Biochemist: What is the target, and where is its site?

Structural biologist: It is a bacterial protein containing a response regulatory domain. The site lies mainly along a helix near its N-terminus, beside a loop from later in the chain. All structures and binding effects here are model predictions, not experimental findings.

Biochemist: The target sequence is: MPRVLIVDDNLMNLELVSFLLEADGIEVVSVPDAHSALRDIRSFQPELILMDIQLPDIDGLTLTRQLKADPSTRHMAVVAFTAYAMKGDEARMLEAGCDGYIAKPIEIGSFTKTIRNHLAKNRSHT

The starting binder, a 66-residue minibinder, is: MTKEEKKERKKALKTIYKSDPEYFLAIIRDLKENNPDMFEELAEILLEVVEESDEGDLEAYEIISN

The predicted pose of the binder on its target:
Amino acid sequence: MPRVLIVDDNLMNLELVSFLLEADGIEVVSVPDAHSALRDIRSFQPELILMDIQLPDIDGLTLTRQLKADPSTRHMAVVAFTAYAMKGDEARMLEAGCDGYIAKPIEIGSFTKTIRNHLAKNRSHT
Amino acid sequence: MTKEEKKERKKALKTIYKSDPEYFLAIIRDLKENNPDMFEELAEILLEVVEESDEGDLEAYEIISN
């Protein structure tokens, strides 16, 4: 069963992501901030992290850089979850090590497929 | 589905419906069209959410019941 962790301080986003992915047979842990994420990443060992860039405590790109620098977590896919995908934002996400991004608001018909595609890409190493 | 799973899914659906009823309608339409087995499994929970949260929401009730 794939394991996904979402970091987002918006309760509706947490509940929506959990509902959609669990309905497709994906195990989900949801956390509201970066400090909770760091704790639960170790115990849950997600394959993919859906990372809200605009977190209240630590910038999500800063957290992404930390995860990619650490040998114990760098294998985890990090997909940025953002309200804006402006021209400069994509470059910042790539430089931080993000494996992709998903724009808010969530599009119901495509969200789960997008997550599945990232999971499959992460599992198939070149 | 376990009692705990049913409770968690109902809680999530209530939160979604309260926050954005149009999102809730999009979810139930997508399930009905693209995952009818899951839709049938959740039908009772979906009706409970609609009935407990918004009396007279005929659009949601009609989608679930038809």
């Amino acid at each position: 069963m794939p394991r996904v962790l979402i970091v987002d301080d918006n309760l509706m986003n947490l509940e929506l992501v959990s509902f959609l992915l669990e309905a497709d047979g994906i195990e989900v842990v949801s956390v509201p901030d970066a400090h909770s994420a760091l704790r639960d990443i170790r115990s849950f060992q997600p394959e993919l992290i859906l990372m809200d860039i605009q977190l209240p405590d630590i910038d999500g790109l800063t957290l992404t850089r930390q995860l990619k620098a650490d040998p114990s977590t760098r294998h985890m896919a990090v997909v940025a979850f953002t309200a804006y995908a402006m021209k400069g934002d994509e470059a910042r996400m790539l430089e931080a090590g993000c494996d992709g991004y998903i724009a808010k608001p969530i599009e119901i018909g495509s969200f789960t497929k997008t997550i599945r595609n990232h999971l499959a890409k992460n599992r198939s190493h070149t | 589905m376990t009692k705990e799973e049913k409770k968690e899914r109902k809680k999530a659906l209530k939160t979604i419906y309260k926050s954005d009823p149009e999102y809730f309608l999009a979810i139930i339409r997508d399930l009905k069209e693209n995952n009818p087995d899951m839709f049938e499994e959740l039908a009772e929970i979906l009706l409970e959410v609609v009935e407990e949260s918004d009396e007279g929401d005929l659009e949601a009730y009609e989608i679930i019941s038809n």

Each round mutates the baseline, the best binder so far. Would Asp30→Phe, in its second helix, make it better?

Structural biologist: Probably not; it looks worse. Neither the start nor this variant has a reliable placement on the target, so contacts cannot explain the cost of trading a charge for an aromatic ring.

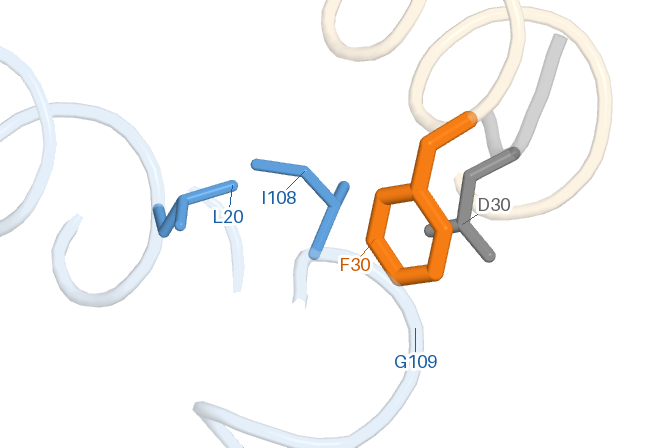
Binder Asp30→Phe with target Leu20, Ile108 and Gly109, showing the old side chain in gray, the new in orange and target residues in blue. Throughout, dashed lines are the polar contacts of just the one model drawn; the text counts only contacts that most of the models share.

Biochemist: If the binder carried Ala26→Gln, in the same helix, would binding get stronger?

Structural biologist: No, it is predicted to weaken instead. Glutamine is longer and more polar, but the placement remains too uncertain to say why that hurts.

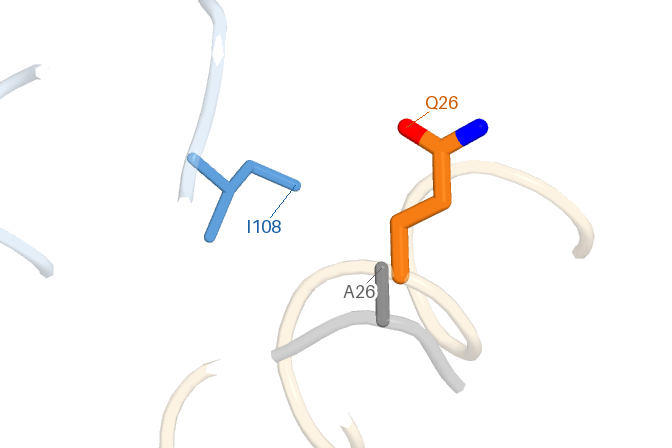
Binder Ala26→Gln with target Ile108.

Biochemist: How does Arg9→Ile, in the first helix, compare in affinity?

Structural biologist: It is predicted to fall short of the baseline. A flexible positive side chain becomes a branched hydrophobic one, again with no dependable pose to interpret.

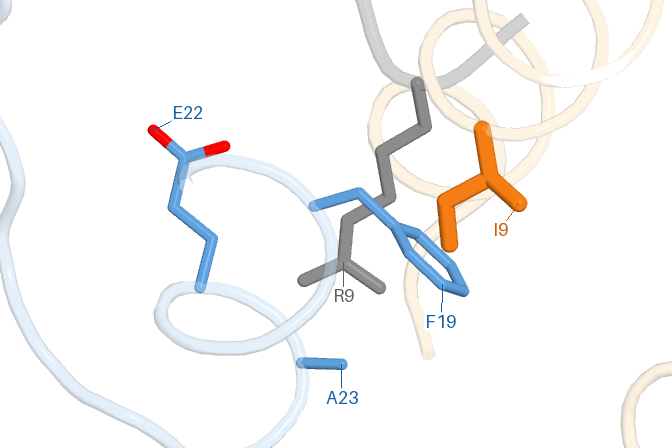
Binder Arg9→Ile with target Phe19, Glu22 and Ala23.

Biochemist: Is binding gained or reduced with Tyr23→Val, in the second helix?

Structural biologist: Gained, by a large predicted margin. The binder now takes up a defined position, with its Val23 against target Leu16. A compact hydrophobic side chain suits that nonpolar surface, and I infer that the bulky tyrosine obstructs close approach. This becomes the baseline.

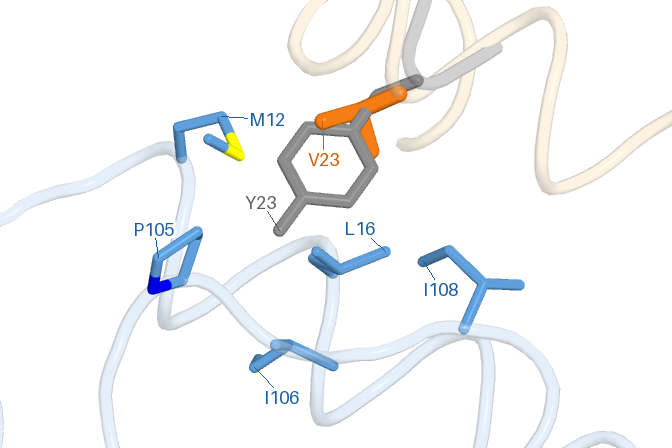
Binder Tyr23→Val with target Met12, Leu16 and Ile108.

Biochemist: Does Thr15→Val, in the first helix, strengthen, weaken or preserve binding?

Structural biologist: Strengthens, by this estimate. Both side chains rest against target Leu11 and Glu15. Valine keeps threonine's shape but replaces its hydroxyl with a methyl, which probably suits the leucine and the carbon stem of the glutamate. Val15 is carried forward.

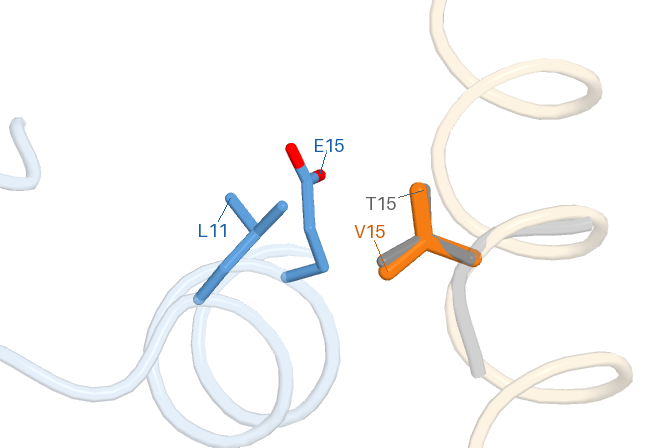
Binder Thr15→Val with target Leu11 and Glu15.

Biochemist: Has binding improved with Leu42→Ile, in the third helix?

Structural biologist: No, predicted binding is on a par. Either isomer lies against target Phe19, and binder Leu31 also reaches that ring in the variant. The position seems to accept both hydrophobic shapes. The baseline keeps Leu42.

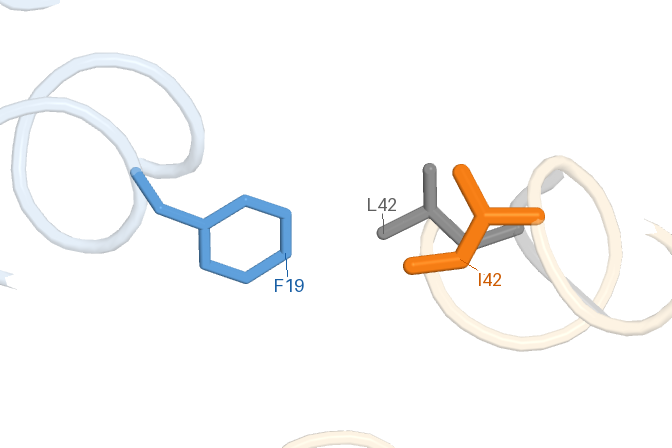
Binder Leu42→Ile with target Phe19.

Biochemist: Would Leu13→Asn, in the first helix, make the binder better?

Structural biologist: Probably not; it looks far worse. Binder Leu13 packs against target Phe19, whereas with asparagine the binder no longer has a reliable pose. A polar amide is a poor substitute beside an aromatic ring, so this leucine likely anchors the interface, and it may support the binder's fold too.

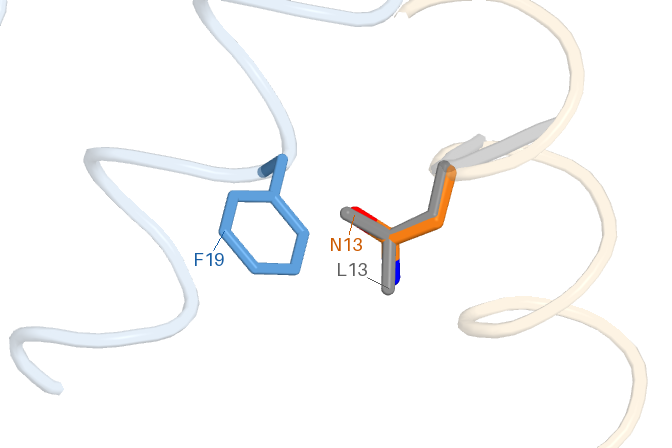
Binder Leu13→Asn with target Phe19, the variant laid onto the earlier design's pose.

Biochemist: With Ala12→Thr and Ile16→Val in the first helix, and Ile27→Val in the second, would binding get stronger?

Structural biologist: No, it is expected to stay about the same. Binder Ala12 only touches target Glu15, while Thr12 also hydrogen-bonds to it and reaches target Phe19. The valines cover less: Val16 keeps target Leu16 but loses Met12 and Glu15, and Val27 keeps target Phe19 and Ile108 but loses Leu16. Gains and losses may cancel, though their separate effects are unknown. None is adopted in this round.

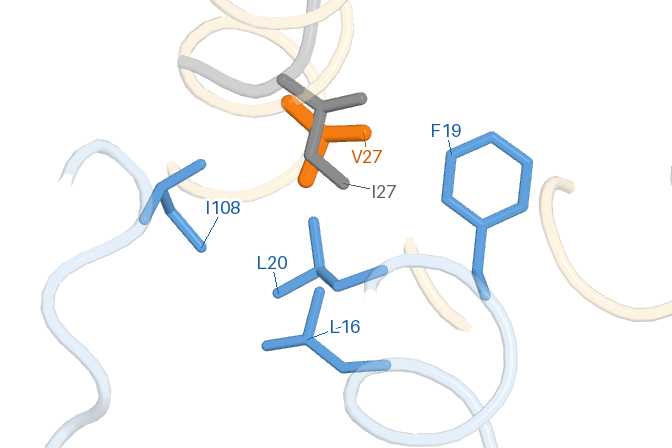
Binder Ile27→Val with target Leu16, Phe19, Leu20 and Ile108.

Biochemist: How does Asp30→Phe compare in affinity on the current baseline?

Structural biologist: It falls far short in the prediction. Binder Asp30 lies against target Ile108. The phenylalanine touches both that residue and target Gly109, while binder Val23 loses target Met12. A ring beside an isoleucine sounds attractive, but its bulk may disturb how the second helix sits against this loop.

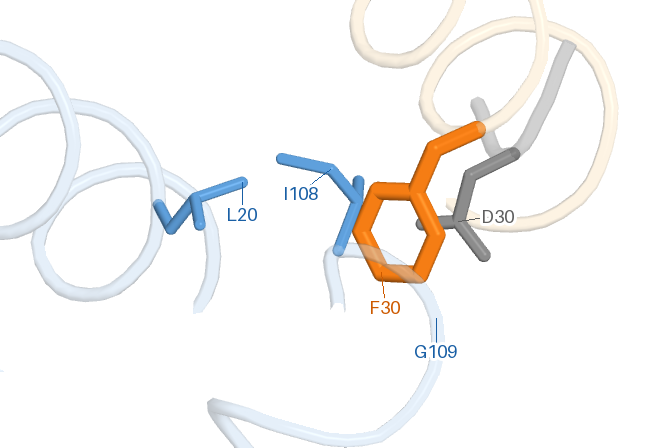
Binder Asp30→Phe with target Leu20, Ile108 and Gly109.

Biochemist: Is binding gained or reduced with Val23→Ile and Asp30→Glu, both in that helix?

Structural biologist: Reduced, according to the model. Binder residue 23 still meets target Met12 and Leu16, and residue 30 still meets target Ile108. Each side chain grows by one carbon without finding a new partner. Crowding is plausible, but the contacts do not explain the decline, and neither mutation can be singled out.

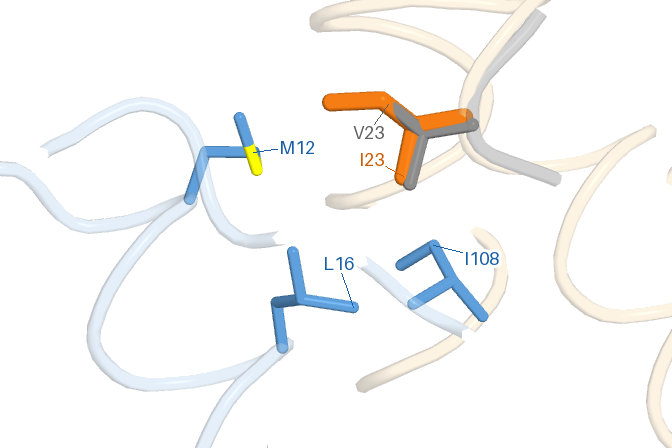
Binder Val23→Ile with target Met12, Leu16 and Ile108.

Biochemist: What does Asn35→Val, in the loop after the second helix, do to binding?

Structural biologist: It weakens it greatly, by this estimate. Binder Asn35 only grazes target Ala23, and valine makes no lasting contact. So small a loss hardly accounts for the result. Asparagine adopts backbone shapes that valine resists, so the binder's own loop may be what suffers.

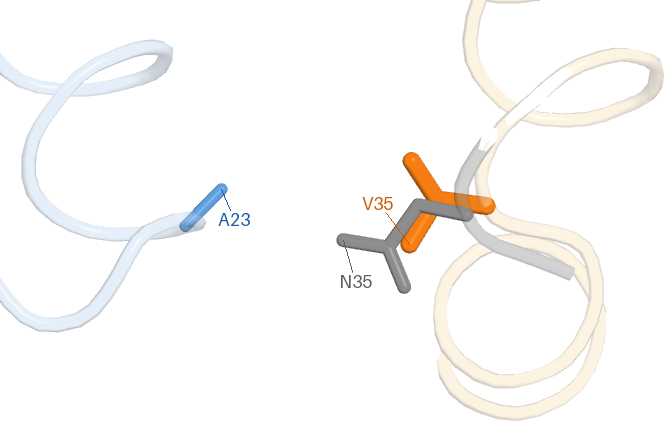
Binder Asn35→Val with target Ala23.

Biochemist: Has binding improved with Val15→Ala in the first helix and Met38→Tyr in the third?

Structural biologist: No, predicted binding has declined. Binder Ala15 retains target Glu15 but no longer reaches Leu11, and binder Ala12 loses target Glu15. Tyr38 sits against target Ala23 as the methionine does. The lost hydrophobic contact is a reasonable suspect, although the stiffer tyrosine could also contribute.

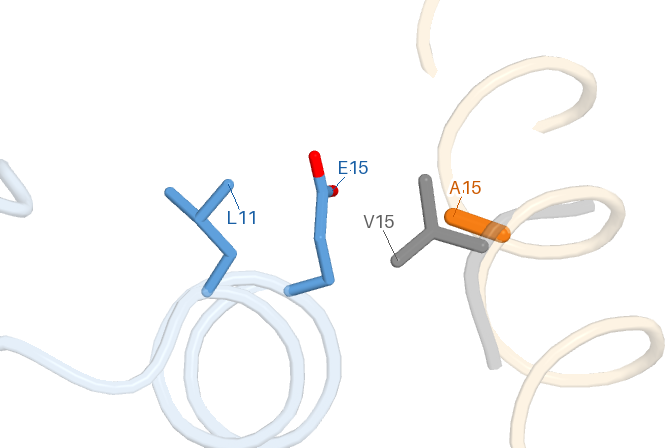
Binder Val15→Ala with target Leu11 and Glu15.

Biochemist: Would Glu5→Leu, Glu8→Arg and Ile16→Val, all in the first helix, make the binder better?

Structural biologist: Probably, yes. Binder Glu8 has no stable partner on the target, but Arg8 forms a salt bridge with target Glu22. Position 5 makes no lasting contact either way, and Val16 again keeps only target Leu16, giving up Met12 and Glu15. Shedding two negative charges and adding a positive one plausibly suits this acidic helix, but no mutation is isolated. All three enter the baseline.

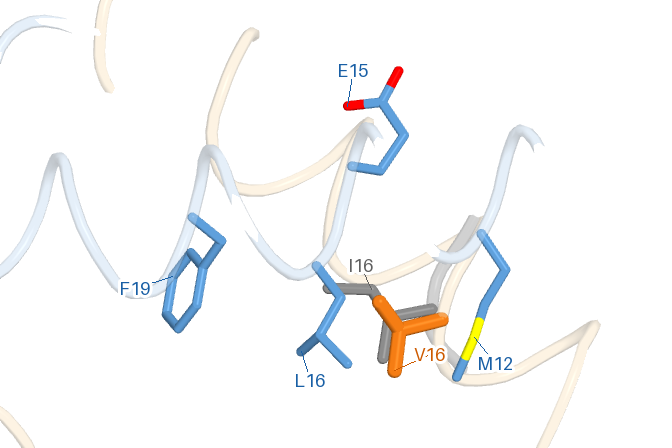
Binder Ile16→Val with target Met12, Glu15, Leu16 and Phe19.

Biochemist: If the binder carried Leu31→Tyr, in the second helix, would binding get stronger?

Structural biologist: No, it is predicted to stay about the same. Binder Leu31 has no consistent target contact, while tyrosine reaches target Phe19. Aromatic rings can pair favorably, but several binder side chains already surround this one, so another may add little. Leu31 stays.

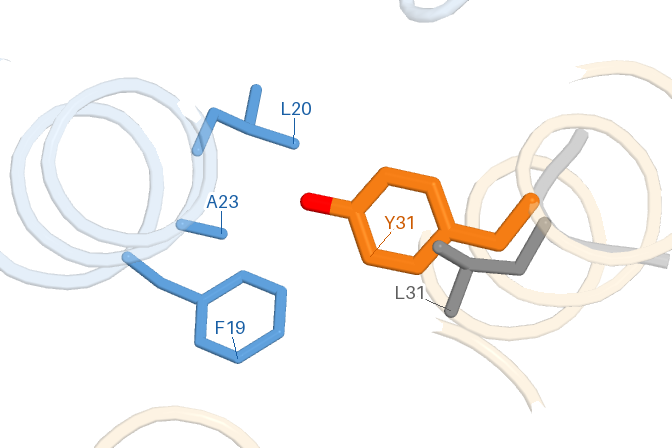
Binder Leu31→Tyr with target Phe19, Leu20 and Ala23.

Biochemist: How does Arg9→His, in the first helix, compare in affinity?

Structural biologist: It matches the baseline closely in the model. Binder Arg9 leans on target Phe19, and histidine keeps that contact while adding target Glu22 and Ala23. Its broader contact may merely offset the loss of a full positive charge near an acidic surface. Arg9 stays.

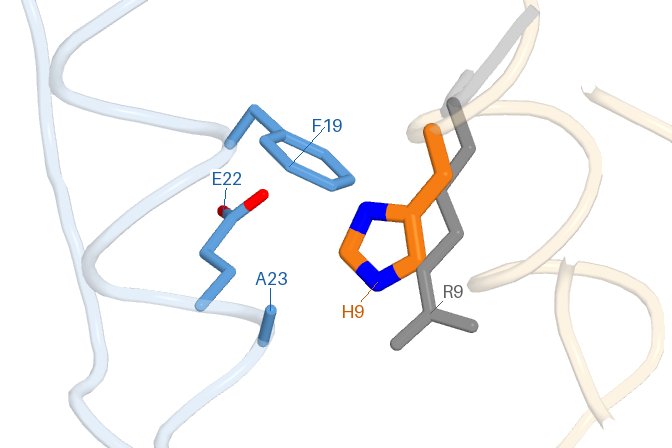
Binder Arg9→His with target Phe19, Glu22 and Ala23.

Biochemist: Is binding gained or reduced with Ala12→Asn in the first helix and Gly56→Pro in a loop?

Structural biologist: Gained, the model predicts. Where binder Ala12 simply touches target Glu15, Asn12 hydrogen-bonds to it and packs against target Phe19. Binder Arg9 gains a salt bridge to target Glu22, although binder Val23 loses target Met12 and Ile108. Position 56 has no steady target contact before or after, but proline could stiffen its loop. Either mutation might be responsible, and both join the baseline.

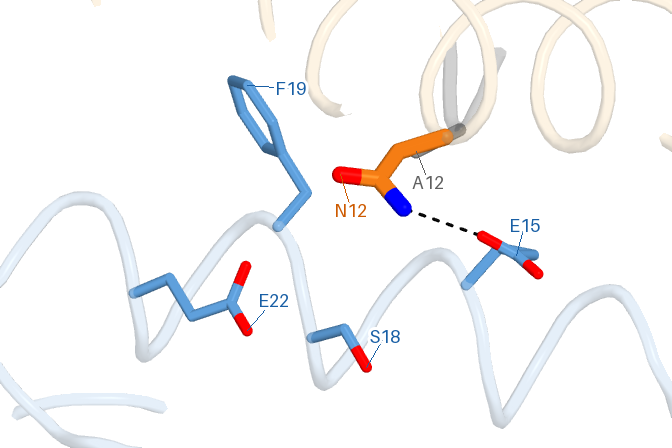
Binder Ala12→Asn with target Glu15, Ser18, Phe19 and Glu22.

Biochemist: Do Arg9→His and Ser19→Asp in the first helix, with Leu31→Tyr in the second, strengthen, weaken or preserve binding?

Structural biologist: They weaken it greatly, by this estimate, and the binder shifts position. His9 trades arginine's salt bridge for hydrogen bonds to target Glu15 and Glu22. Tyr31 presses on target Phe19, which the leucine only brushes. Asp19 scarcely reaches target Met12, against which the serine packs, and binder Val16 loses target Leu16.

The histidine and tyrosine are each neutral on the previous baseline, so suspicion falls on the aspartate, a negative charge beside a hydrophobic residue on an acidic helix. The combination or the changed baseline could also be responsible.

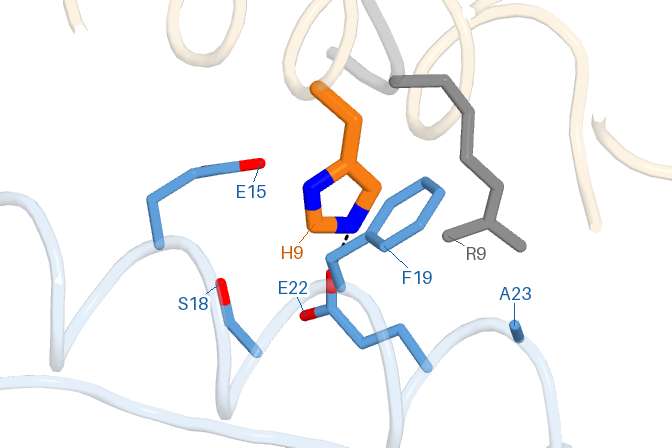
Binder Arg9→His with target Glu15, Ser18, Phe19 and Glu22.

Biochemist: Has binding improved with Asn12→Ser, in the first helix?

Structural biologist: No, modelled binding is on a par. Serine keeps the hydrogen bond to target Glu15 and packs there instead of against target Phe19. Binder Arg9 loses its salt bridge to target Glu22, while binder Val23 regains target Met12. Either small hydrogen-bond donor seems adequate, and that salt bridge appears dispensable here. The baseline keeps Asn12.

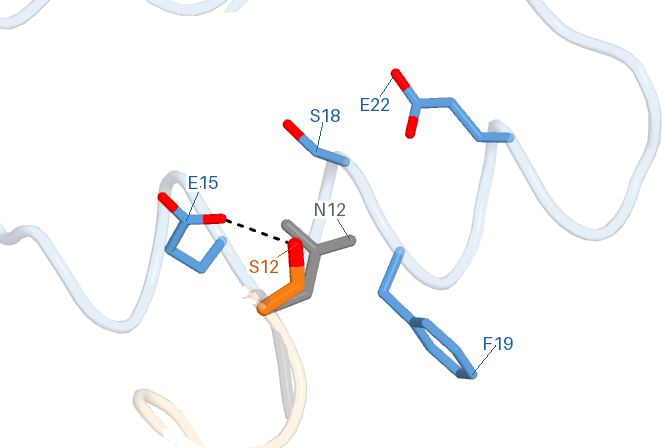
Binder Asn12→Ser with target Glu15, Ser18, Phe19 and Glu22.

Biochemist: Would Asp30→Phe with Leu31→Tyr, neighbors in the second helix, make the binder better?

Structural biologist: Probably not; it looks far worse. Binder Phe30 adds target Leu20 and Ala23 to the aspartate's contact with Ile108, and Tyr31 lies against target Phe19 and Ala23, where leucine only skims Phe19. But the binder shifts: its Arg8 loses the salt bridge to target Glu22, and its Arg9 pairs with target Glu15. The rings may gain their contacts by displacing the first helix. Phe30 is the likelier cause, since it also fares badly alone.

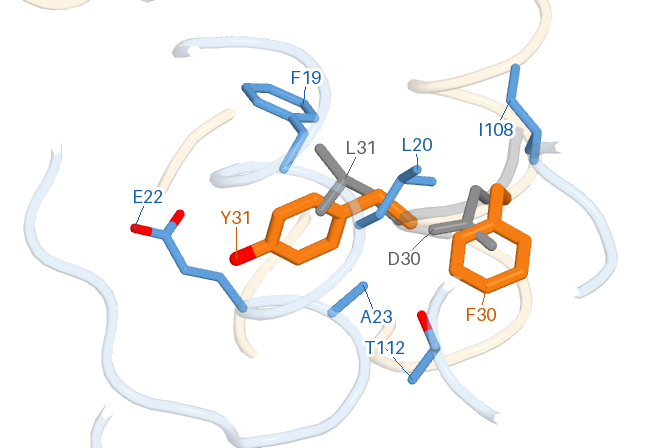
Binder Asp30→Phe and Leu31→Tyr with target Phe19, Leu20, Ala23 and Ile108, the old binder laid onto the new pose.

Biochemist: Which design is best overall?

Structural biologist: The baseline carrying Glu5→Leu, Glu8→Arg, Ala12→Asn, Thr15→Val, Ile16→Val, Tyr23→Val and Gly56→Pro. It is predicted to bind far better than the start, with a confidently modelled interface.

Its sequence is: MTKELKKRRKKNLKVVYKSDPEVFLAIIRDLKENNPDMFEELAEILLEVVEESDEPDLEAYEIISN

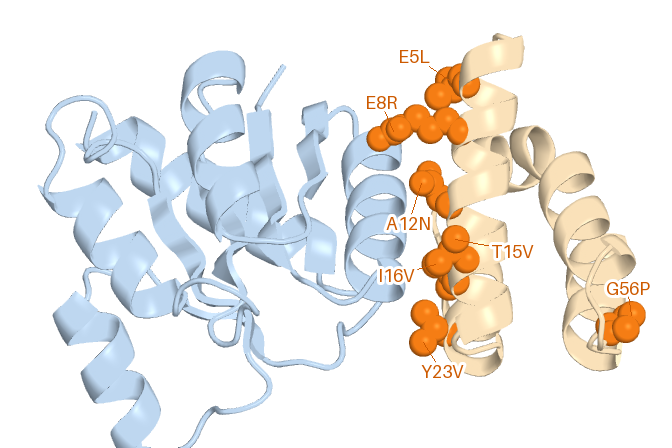
The whole final complex, with the target pale blue, the binder pale orange and side chains that differ from the start as orange spheres.

Biochemist: So what does this target want from a binder?

Structural biologist: The predictions favor a close-fitting hydrophobic core. Binder Leu13 and Leu42 cover target Phe19, with isoleucine also acceptable at 42. Binder Val16, Val23 and Ile27 meet target Leu16, and Val15 meets target Leu11. The clearest single gains come from compact valines at 23 and 15. Around these, binder Ala26, Ile27 and Asp30 lie against target Ile108, Ser19 against target Met12, and Met38 against target Ala23.

For the target's glutamates, the predictions favor positive charges and hydrogen-bond donors, though the evidence comes largely from combined mutations. Binder Arg8 and Arg9 pair with target Glu22, Lys11 pairs with target Glu15, and asparagine or serine at 12 hydrogen-bonds to that same residue.

They argue against bulky rings at binder positions 23 and 30, a polar replacement for Leu13, valine in place of the loop's Asn35 and, less certainly, a negative charge at 19. Added contacts often bring no predicted benefit here, so the favored side chains are those that fit without displacing the binder's helices.